# Mutational analysis of a minibinder against a NUDIX domain-containing protein

The target is a NUDIX domain-containing protein.

Target sequence: MRFCPKCGNGLIWKDIDGKSRKACSSDGCPYVFWDNPTPVVAAVVEYEGDVVLVRNKGWPEKMFGLISGFLEKGESPDDAVLREVREELDLDGTIESFIGYYPFFEMNQLILAFSVITRGTIRMGDELEEYRRVSPAKLKPWPFGTGPAVKDWLLKKGVSQY

Starting binder sequence: SKEELERQIEELKEKIYELSTELFKTKDPKEIKELSKEIIKLMKELSRKSGYPVRFPVPIDKMQ

The two are predicted to dock like this:
């Protein structure tokens, strides 16, 4: 069982506002673990007419996804997504559009997805093993996580499947 | 052991790729939902064992 970050006592399940939540076991400590969804930013990175997909370290070979990362304290989602693109690919990006927000309940995440037009020369950051360039015509959305954002982006661009 | 953990990680990677490949072949919504749930479960396990963040990549060779 995890411990209270305020006082070090154990966390226990309590009924708070009609829901079962972990809270500090100490009567004098008001701490509640709210388990708020984690904000994540994700980028459909456009580079010379292609979408750039990446394979992070530790992931299966031949498996790729969007540039993504956690929103940091004091950082707007727009700044976070441009920071991730610069950190991971060393590219200068411009927000083309905010695609939308996508809850990912299985991970307790809220994904904030952006279309980012980029310029420069791709240089992979330390978190990446590999990248691929995929034409929008061949990009196939997946059904969970960031996949719905890719689907919405393709629809907005007017790209049809063959 | 360290070797055992590395073996388990590679087995997870192989299974994730296999299920993800099947996901892109499958048209049945029921199978898509079931495969998606299993892939997410295995990706969480892979993240826990490897220490890398959970990501949800897809097989590139099935996109092109």
């Amino acid at each position: 069982m995890r411990f209270c970050p305020k006082c070090g006592n154990g966390l226990i399940w309590k009924d708070i506002d009609g829901k079962s939540r972990k809270a500090c076991s100490s009567d004098g400590c008001p701490y509640v673990f709210w388990d708020n969804p984690t904000p994540v930013v994700a980028a459909v990175v456009e580079y010379e007419g292609d979408v750039v997909l990446v394979r992070n370290k530790g992931w299966p070979e031949k498996m790729f996804g969007l540039i993504s990362g956690f929103l940091e304290k004091g950082e707007s989602p727009d700044d976070a997504v441009l920071r991730e693109v610069r950190e991971e690919l060393d590219l200068d990006g411009t927000i083309e559009s905010f695609i939308g927000y996508y809850p990912f309940f299985e991970m307790n995440q809220l994904i904030l997805a952006f279309s980012v037009i980029t310029r420069g020369t791709i240089r992979m950051g330390d978190e990446l093993e590999e990248y691929r360039r995929v034409s929008p015509a061949k990009l196939k959305p997946w059904p969970f996580g960031t996949g719905p954002a890719v689907k919405d982006w393709l629809l907005k661009k007017g790209v049809s499947q063959y | 052991s360290k070797e055992e953990l590395e073996r388990q990680i590679e087995e997870l990677k192989e299974k994730i790729y296999e299920l993800s490949t099947e996901l892109f072949k499958t048209k049945d919504p029921k199978e898509i939902k079931e495969l998606s749930k299993e892939i997410i479960k295995l990706m969480k396990e892979l993240s826990r064992k490897s220490g890398y963040p959970v990501r949800f990549p897809v097989p590139i060779d099935k996109m092109q």

All structures and effects on binding are computed, and none has been measured.

## 1. Candidate K13L

According to the prediction, K13L makes the binder worse at holding the target. In the binder's first helix, K13 rests against target W59 and P60, whereas leucine reaches only P60. Binder I16, Y52 and R55 also lose contacts, suggesting that the long lysine chain helps seat the binder against this target loop. The mutation is dropped.

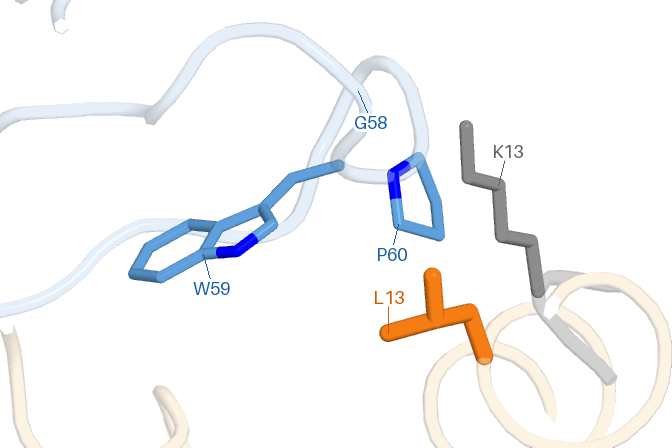
K13L near target G58, W59 and P60, with the old side chain in gray, the new one in orange and target residues in blue. Dashes in these pictures mark polar contacts in a single prediction; some don't hold up in repeat predictions, and the text doesn't count them.

## 2. Candidate V54I

Our model suggests that V54I does not affect recognition of the target. Position 54 lies in the binder's C-terminal loop, where valine and isoleucine both lean on target M107. The extra methyl group finds no new partner, and the starting sequence remains the best design so far.

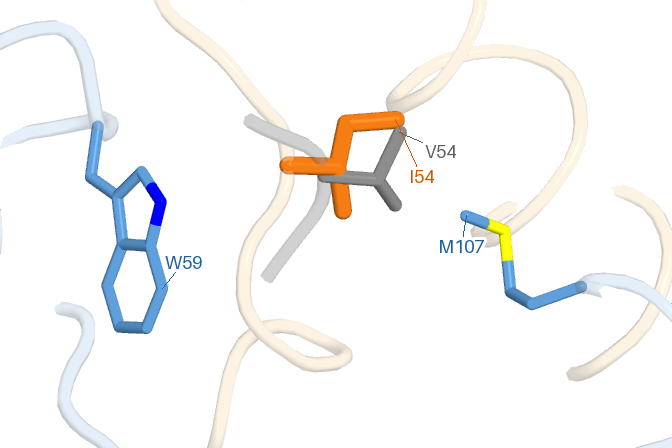
V54I beside target W59 and M107.

## 3. Candidate I60Q

The I60Q mutation is predicted to spare affinity for the target. At this binder loop position, glutamine trades contact with target R132 for L53, while keeping the packing against target F64 and the backbone hydrogen bond to target K62. That bond needs no particular side chain, which may explain the tolerance. I60 is retained.

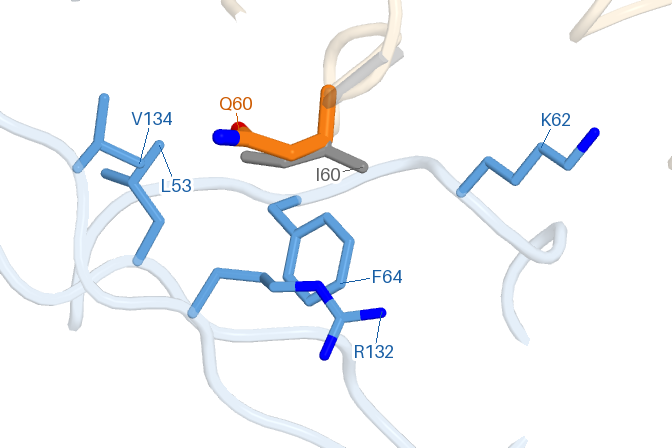
I60Q among target L53, K62, F64 and R132.

## 4. Candidate K13I

In the model, K13I appears to impair binding to the target. Like leucine, isoleucine touches target P60 but misses W59, and binder I16 and Y52 again lose contacts. New contacts from binder P59 and D61 seem not to compensate. A shorter, branched side chain is probably a poor substitute for lysine's flexible stem, and K13 stays.

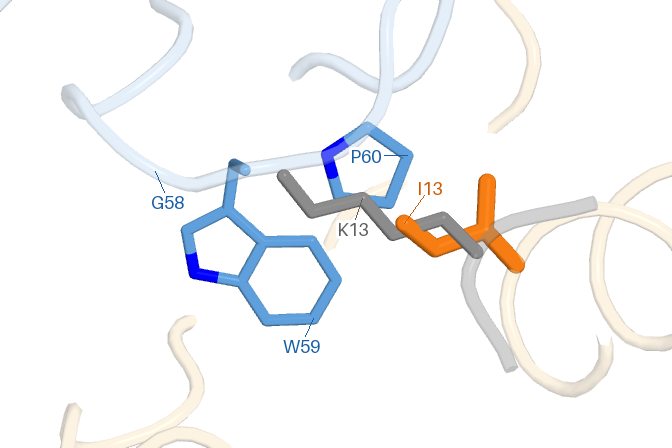
K13I beside target G58, W59 and P60.

## 5. Candidate F24Y

According to the prediction, F24Y makes the binder no better or worse at holding the target. With a hydroxyl added, this first-helix ring contacts target P143 in place of K140 and W142. Binder P59 gains target M63, while binder M63 loses target L139. The exchanges seem to balance, and the mutation is not kept.

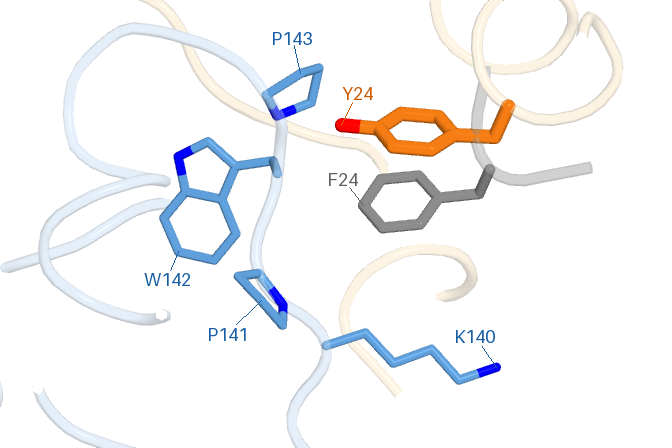
F24Y alongside target K140, P141, W142 and P143.

## 6. Candidate V54I, F56N

Our model suggests that V54I and F56N together enhance recognition of the target. Binder residue 54 switches from target M107 to W59. Binder F56 sits against the hydrophobic target residues F104, M107 and F144, whereas the smaller, polar N56 only grazes target G65 and T146. Binder D61 gains a salt bridge to target R132, although binder R55, P57 and I60 lose contacts.

These changes do not clearly explain the gain. Since V54I alone is neutral, it probably comes from F56N or from the pairing. Both mutations are carried forward.

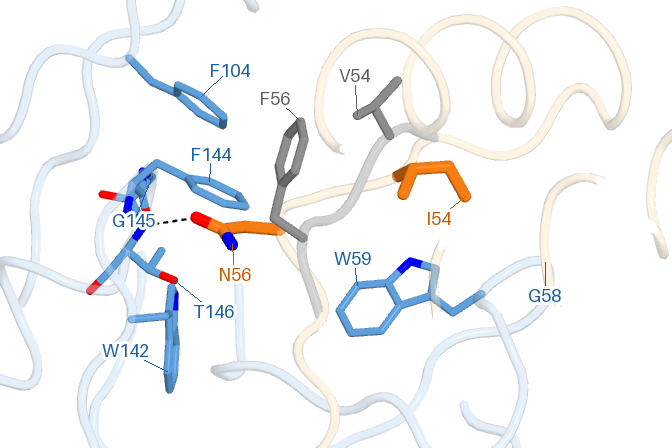
F56N and V54I with target W59, F104, F144 and T146.

## 7. Candidate P57A, I60L, M63F

The P57A, I60L and M63F mutations are expected to leave affinity about the same as in the best design so far. All three turn glancing loop contacts into closer packing: binder A57 meets target W59, M63 and F64, binder L60 meets target L53, F64, R132 and V134, and binder F63 meets target K140. Why this brings no benefit is unclear, and none is adopted.

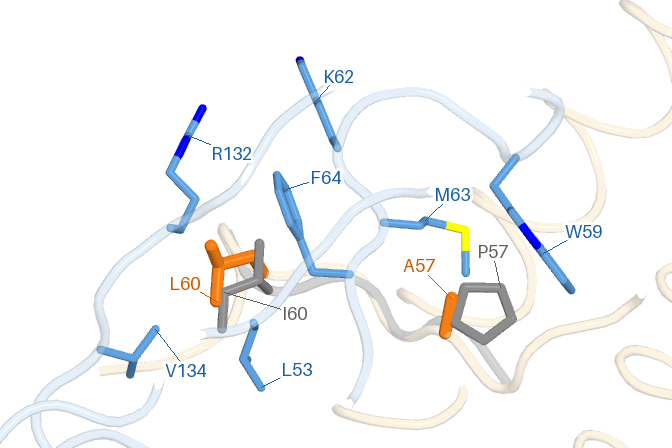
P57A and I60L with target L53, W59, F64 and R132.

## 8. Candidate Y52G, N56S, P59A

In the model, Y52G, N56S and P59A appear to impair binding severely. Glycine removes the binder ring that lies on target K57 and G58, binder S56 hydrogen-bonds to target N56, and binder A59 makes only faint contact. The binder shifts, and its Y17, R55 and D61 lose interactions. Adding a glycine while removing a proline may leave the loop too flexible, though no single mutation can be blamed. The set is discarded.

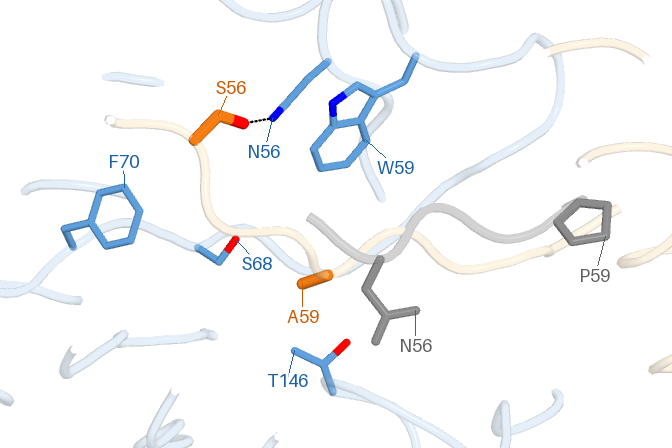
N56S and P59A near target N56, W59 and T146, with the old binder laid onto the new pose.

## 9. Candidate I60L

According to the prediction, I60L leaves the binder's hold on the target about the same. Where isoleucine only brushes target K62, leucine forms a backbone hydrogen bond with it and packs against target F64 and R132. The salt bridge from binder D61 to target R132 disappears, perhaps offsetting the gain. I60 again stays.

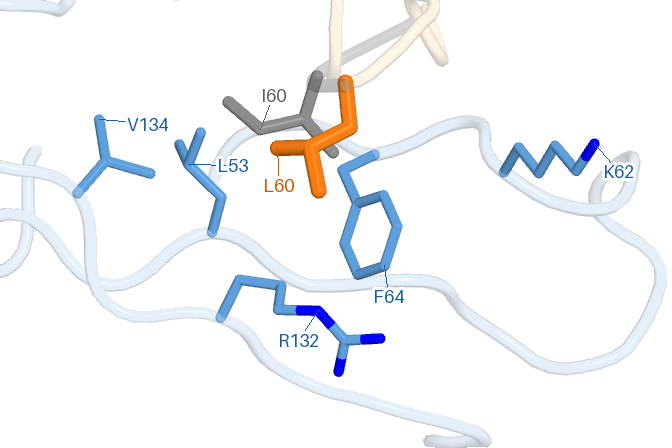
I60L among target K62, F64 and R132.

## 10. Candidate K13N, Y17Q, I54H

Our model suggests that K13N, Y17Q and I54H greatly hinder recognition of the target. Binder positions 13 and 54 both let go of target W59, and binder Q17 contacts target P60 and K62 but not M63, which the tyrosine ring covers. The binder also changes position. Reduced nonpolar packing around this target loop is a plausible cause, although the mutations cannot be separated. All are dropped.

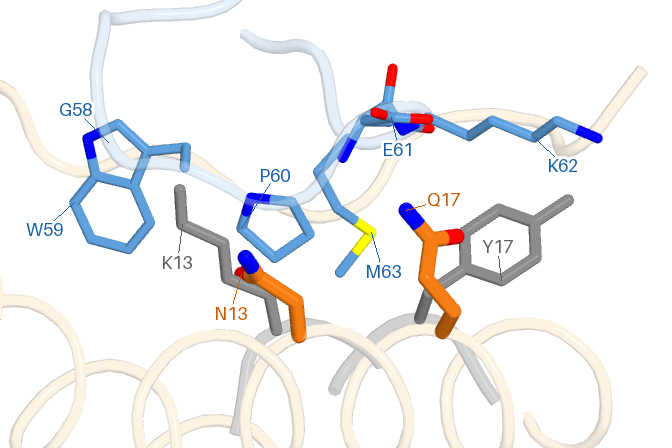
Y17Q and K13N beside target W59, P60, K62 and M63.

## 11. Candidate P57L

The P57L mutation is predicted to spare affinity for the target. In the best design so far, this loop proline only skims target F64, so there may be little to lose when leucine finds no stable partner. The salt bridge from binder D61 to target R132 is also lost, suggesting that it is dispensable. Proline is kept.

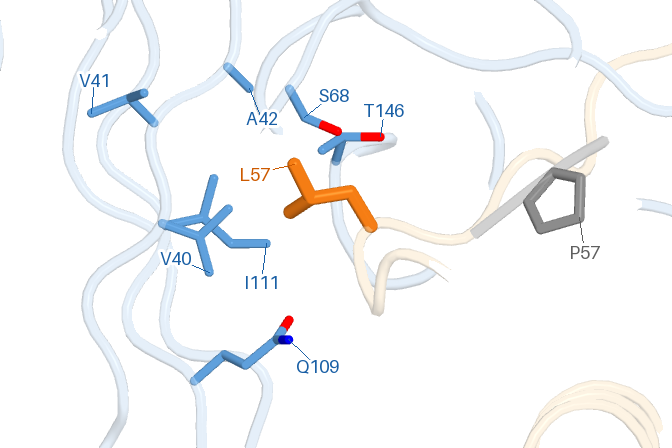
P57L near target V40, S68, Q109 and T146, with the old binder laid onto the new pose.

## 12. Candidate P53Y

In the model, P53Y appears to improve binding to the target. Tyrosine preserves this loop position's contact with target F70 and adds a hydrogen bond to target Q109. Its backbone also hydrogen-bonds to target W59, perhaps because removing the proline ring lets the chain adjust. Nearby, binder N56 gains hydrogen bonds to target W142 and T146, and binder P57 settles on target F64, while binder D61 loses its salt bridge. P53Y joins the best design so far.

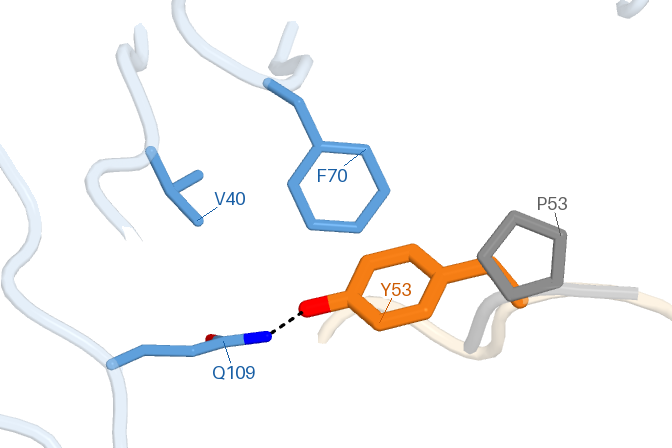
P53Y with target V40, F70 and Q109.

## 13. Candidate S20T, Y52M, I60D

According to the prediction, S20T, Y52M and I60D make the binder much worse at holding the target. Binder position 20, in the first helix, remains marginal, and binder M52 exchanges target K57 for W59. The largest local change is at binder I60, which nestles among target L53, F64, R132 and V134 and pairs with the backbone of target K62. Aspartate keeps none of these contacts. Its short, charged side chain probably suits this largely nonpolar patch poorly, though it is not tested alone. The set is rejected.

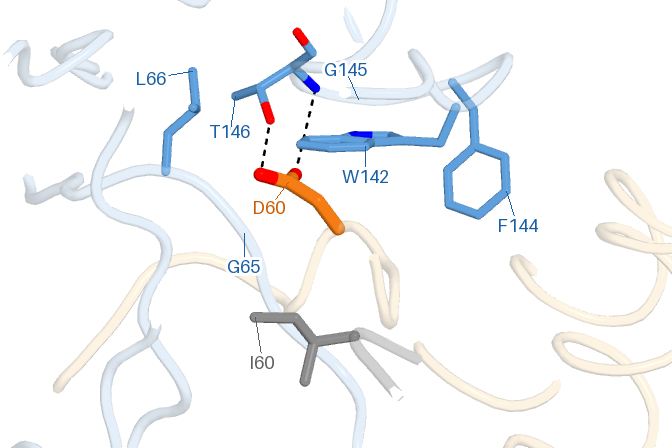
I60D near target G65, W142, F144 and T146, with the old binder laid onto the new pose.

## 14. Candidate L23G, R55Y

Our model suggests that L23G and R55Y hinder recognition of the target. Glycine removes the binder's first-helix contact with target P143 at position 23 and may destabilize that helix. In the loop, binder Y55 lies against target W59 and F70 but lacks arginine's hydrogen bonds to target S68, and binder P57 and I60 lose some packing. Either mutation could be responsible, and neither is kept.

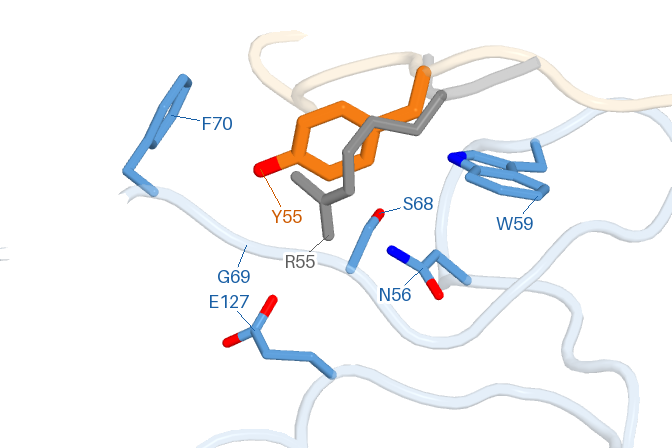
R55Y beside target W59, S68, F70 and E127.

## 15. Candidate R55Q, V58R, D61T

The R55Q, V58R and D61T mutations are predicted to compromise affinity severely. Binder V58 pairs with the backbone of target F64 and touches target W142, whereas arginine makes no lasting contact. Binder Q55 and T61 hardly engage, the binder moves, and its N56 separates from target W142, F144 and T146. A long, charged residue may not fit the valine's site, but its role is not isolated. None is carried forward.

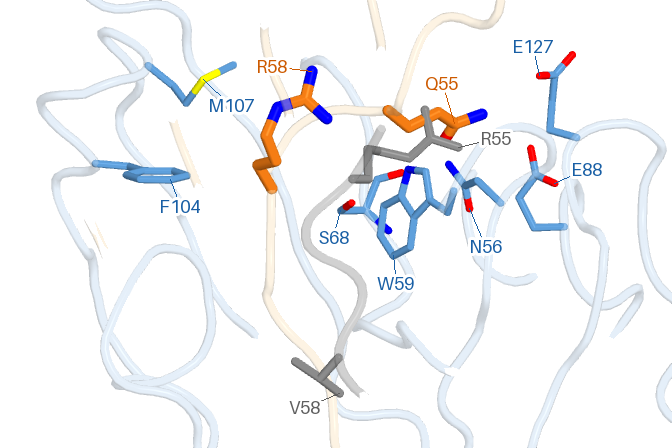
V58R and R55Q near target W59, S68, F104 and M107, with the old binder laid onto the new pose.

## 16. Candidate R55G

In the model, R55G appears to improve binding to the target. Glycine gives up arginine's hydrogen bonds to target S68 and most of its contact with target W59. In exchange, the backbones of binder I54 and K62 hydrogen-bond to target W59 and K140, respectively, though binder I60 leaves target L53 and V134. Glycine may allow a loop conformation that larger residues disfavor. The result also suggests that losing the S68 bonds does not by itself explain candidates 14 and 15. R55G is adopted.

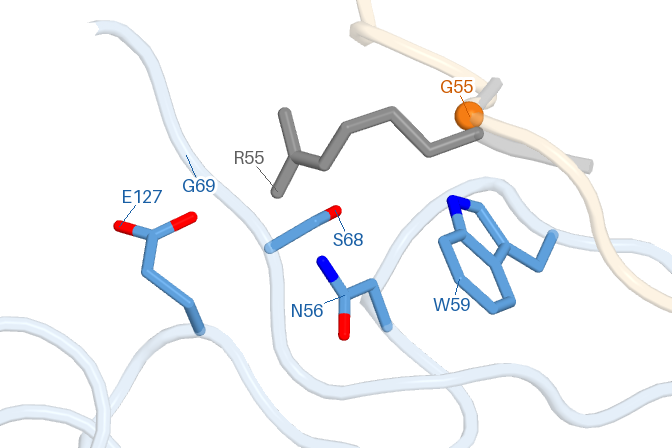
R55G beside target W59, S68 and E127.

## 17. Candidate Y53R, K62A, M63F

According to the prediction, Y53R, K62A and M63F make the binder better at holding the target. Binder R53 keeps the contacts with target W59 and F70 and hydrogen-bonds to target S68 instead of Q109, taking up a partner vacated by R55G. Binder A62 preserves the backbone bond to target K140. Binder F63 retains methionine's contacts with target L139, K140 and W142, and its ring also reaches target L53 and V134.

Fuller coverage of that hydrophobic patch may help, but M63F is also part of the neutral candidate 7, so the credit belongs to the combination. All three are carried forward.

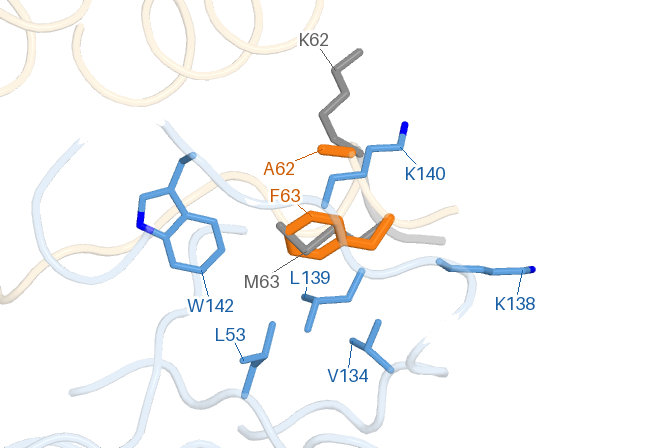
M63F and K62A with target L53, V134, L139, K140 and W142.

## 18. Candidate M43F

Our model suggests that M43F does not affect recognition of the target. In the binder's second helix, methionine scarcely reaches target M107, whereas phenylalanine packs against target M107 and F144. Binder K13 meanwhile loses target W59, which may cancel the benefit. The mutation is not adopted.

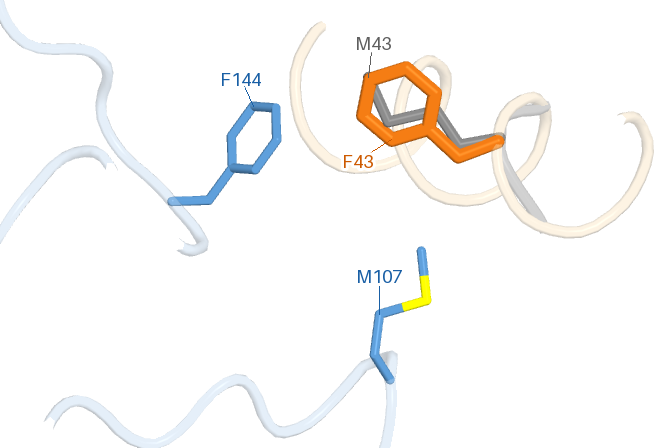
M43F beside target M107 and F144.

## 19. Candidate L23E

The L23E mutation is predicted to spare affinity for the target. Glutamate touches target P143 as leucine does, probably using its methylene groups while its charge faces solvent. This first-helix position thus seems to tolerate a polar tip. L23 is retained.

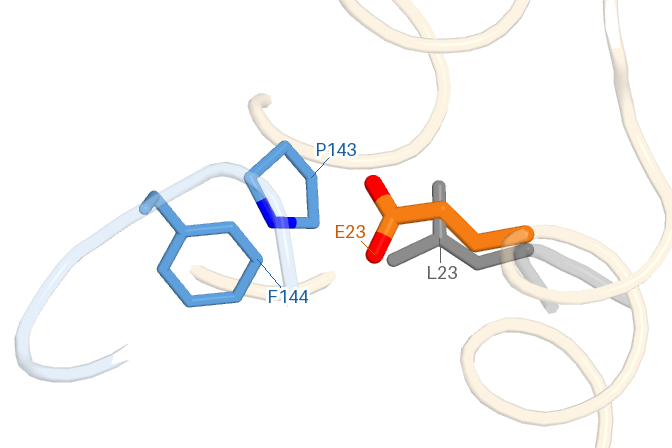
L23E beside target P143 and F144.

## Final design and what the predictions favor

The best design overall is candidate 17, which is predicted to bind far better than the starting design and has a confidently modelled interface. Its net mutations, P53R, V54I, R55G, F56N, K62A and M63F, all lie in the C-terminal loop.

Final binder sequence: SKEELERQIEELKEKIYELSTELFKTKDPKEIKELSKEIIKLMKELSRKSGYRIGNPVPIDAFQ

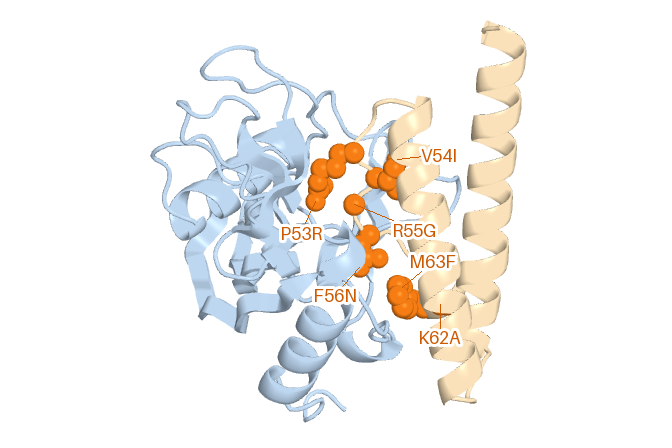
The final complex, with the target in pale blue, the binder in pale orange and side chains that differ from the start as orange spheres.

The predictions favor a binder loop that attaches through its backbone, with positions 53 and 54 bonded to target W59, 58 to target F64, 60 to target K62 and 62 to target K140. Along this loop, they favor a large hydrogen-bonding side chain at 53 over target F70, glycine at 55, and asparagine at 56 beside target W142 and T146, accompanied by isoleucine at 54. Nonpolar side chains complete the fit: a compact valine at 58, isoleucine at 60 (leucine and glutamine are tolerated) and phenylalanine at 63 against target L53, V134 and L139.

Elsewhere, the favored design keeps binder K13, I16, Y17 and Y52 around the target loop from K57 to M63. Binder L23, F24, I39 and I40 cover the surface around target W142, P143 and F144, where the single substitutions tried bring no predicted gain.

The predictions most directly disfavor branched aliphatic residues at binder position 13. With less certainty, because these occur only in combinations, they also argue against arginine at 58, aspartate at 60, glycine at 23 or 52, and loss of the aromatic ring at 17.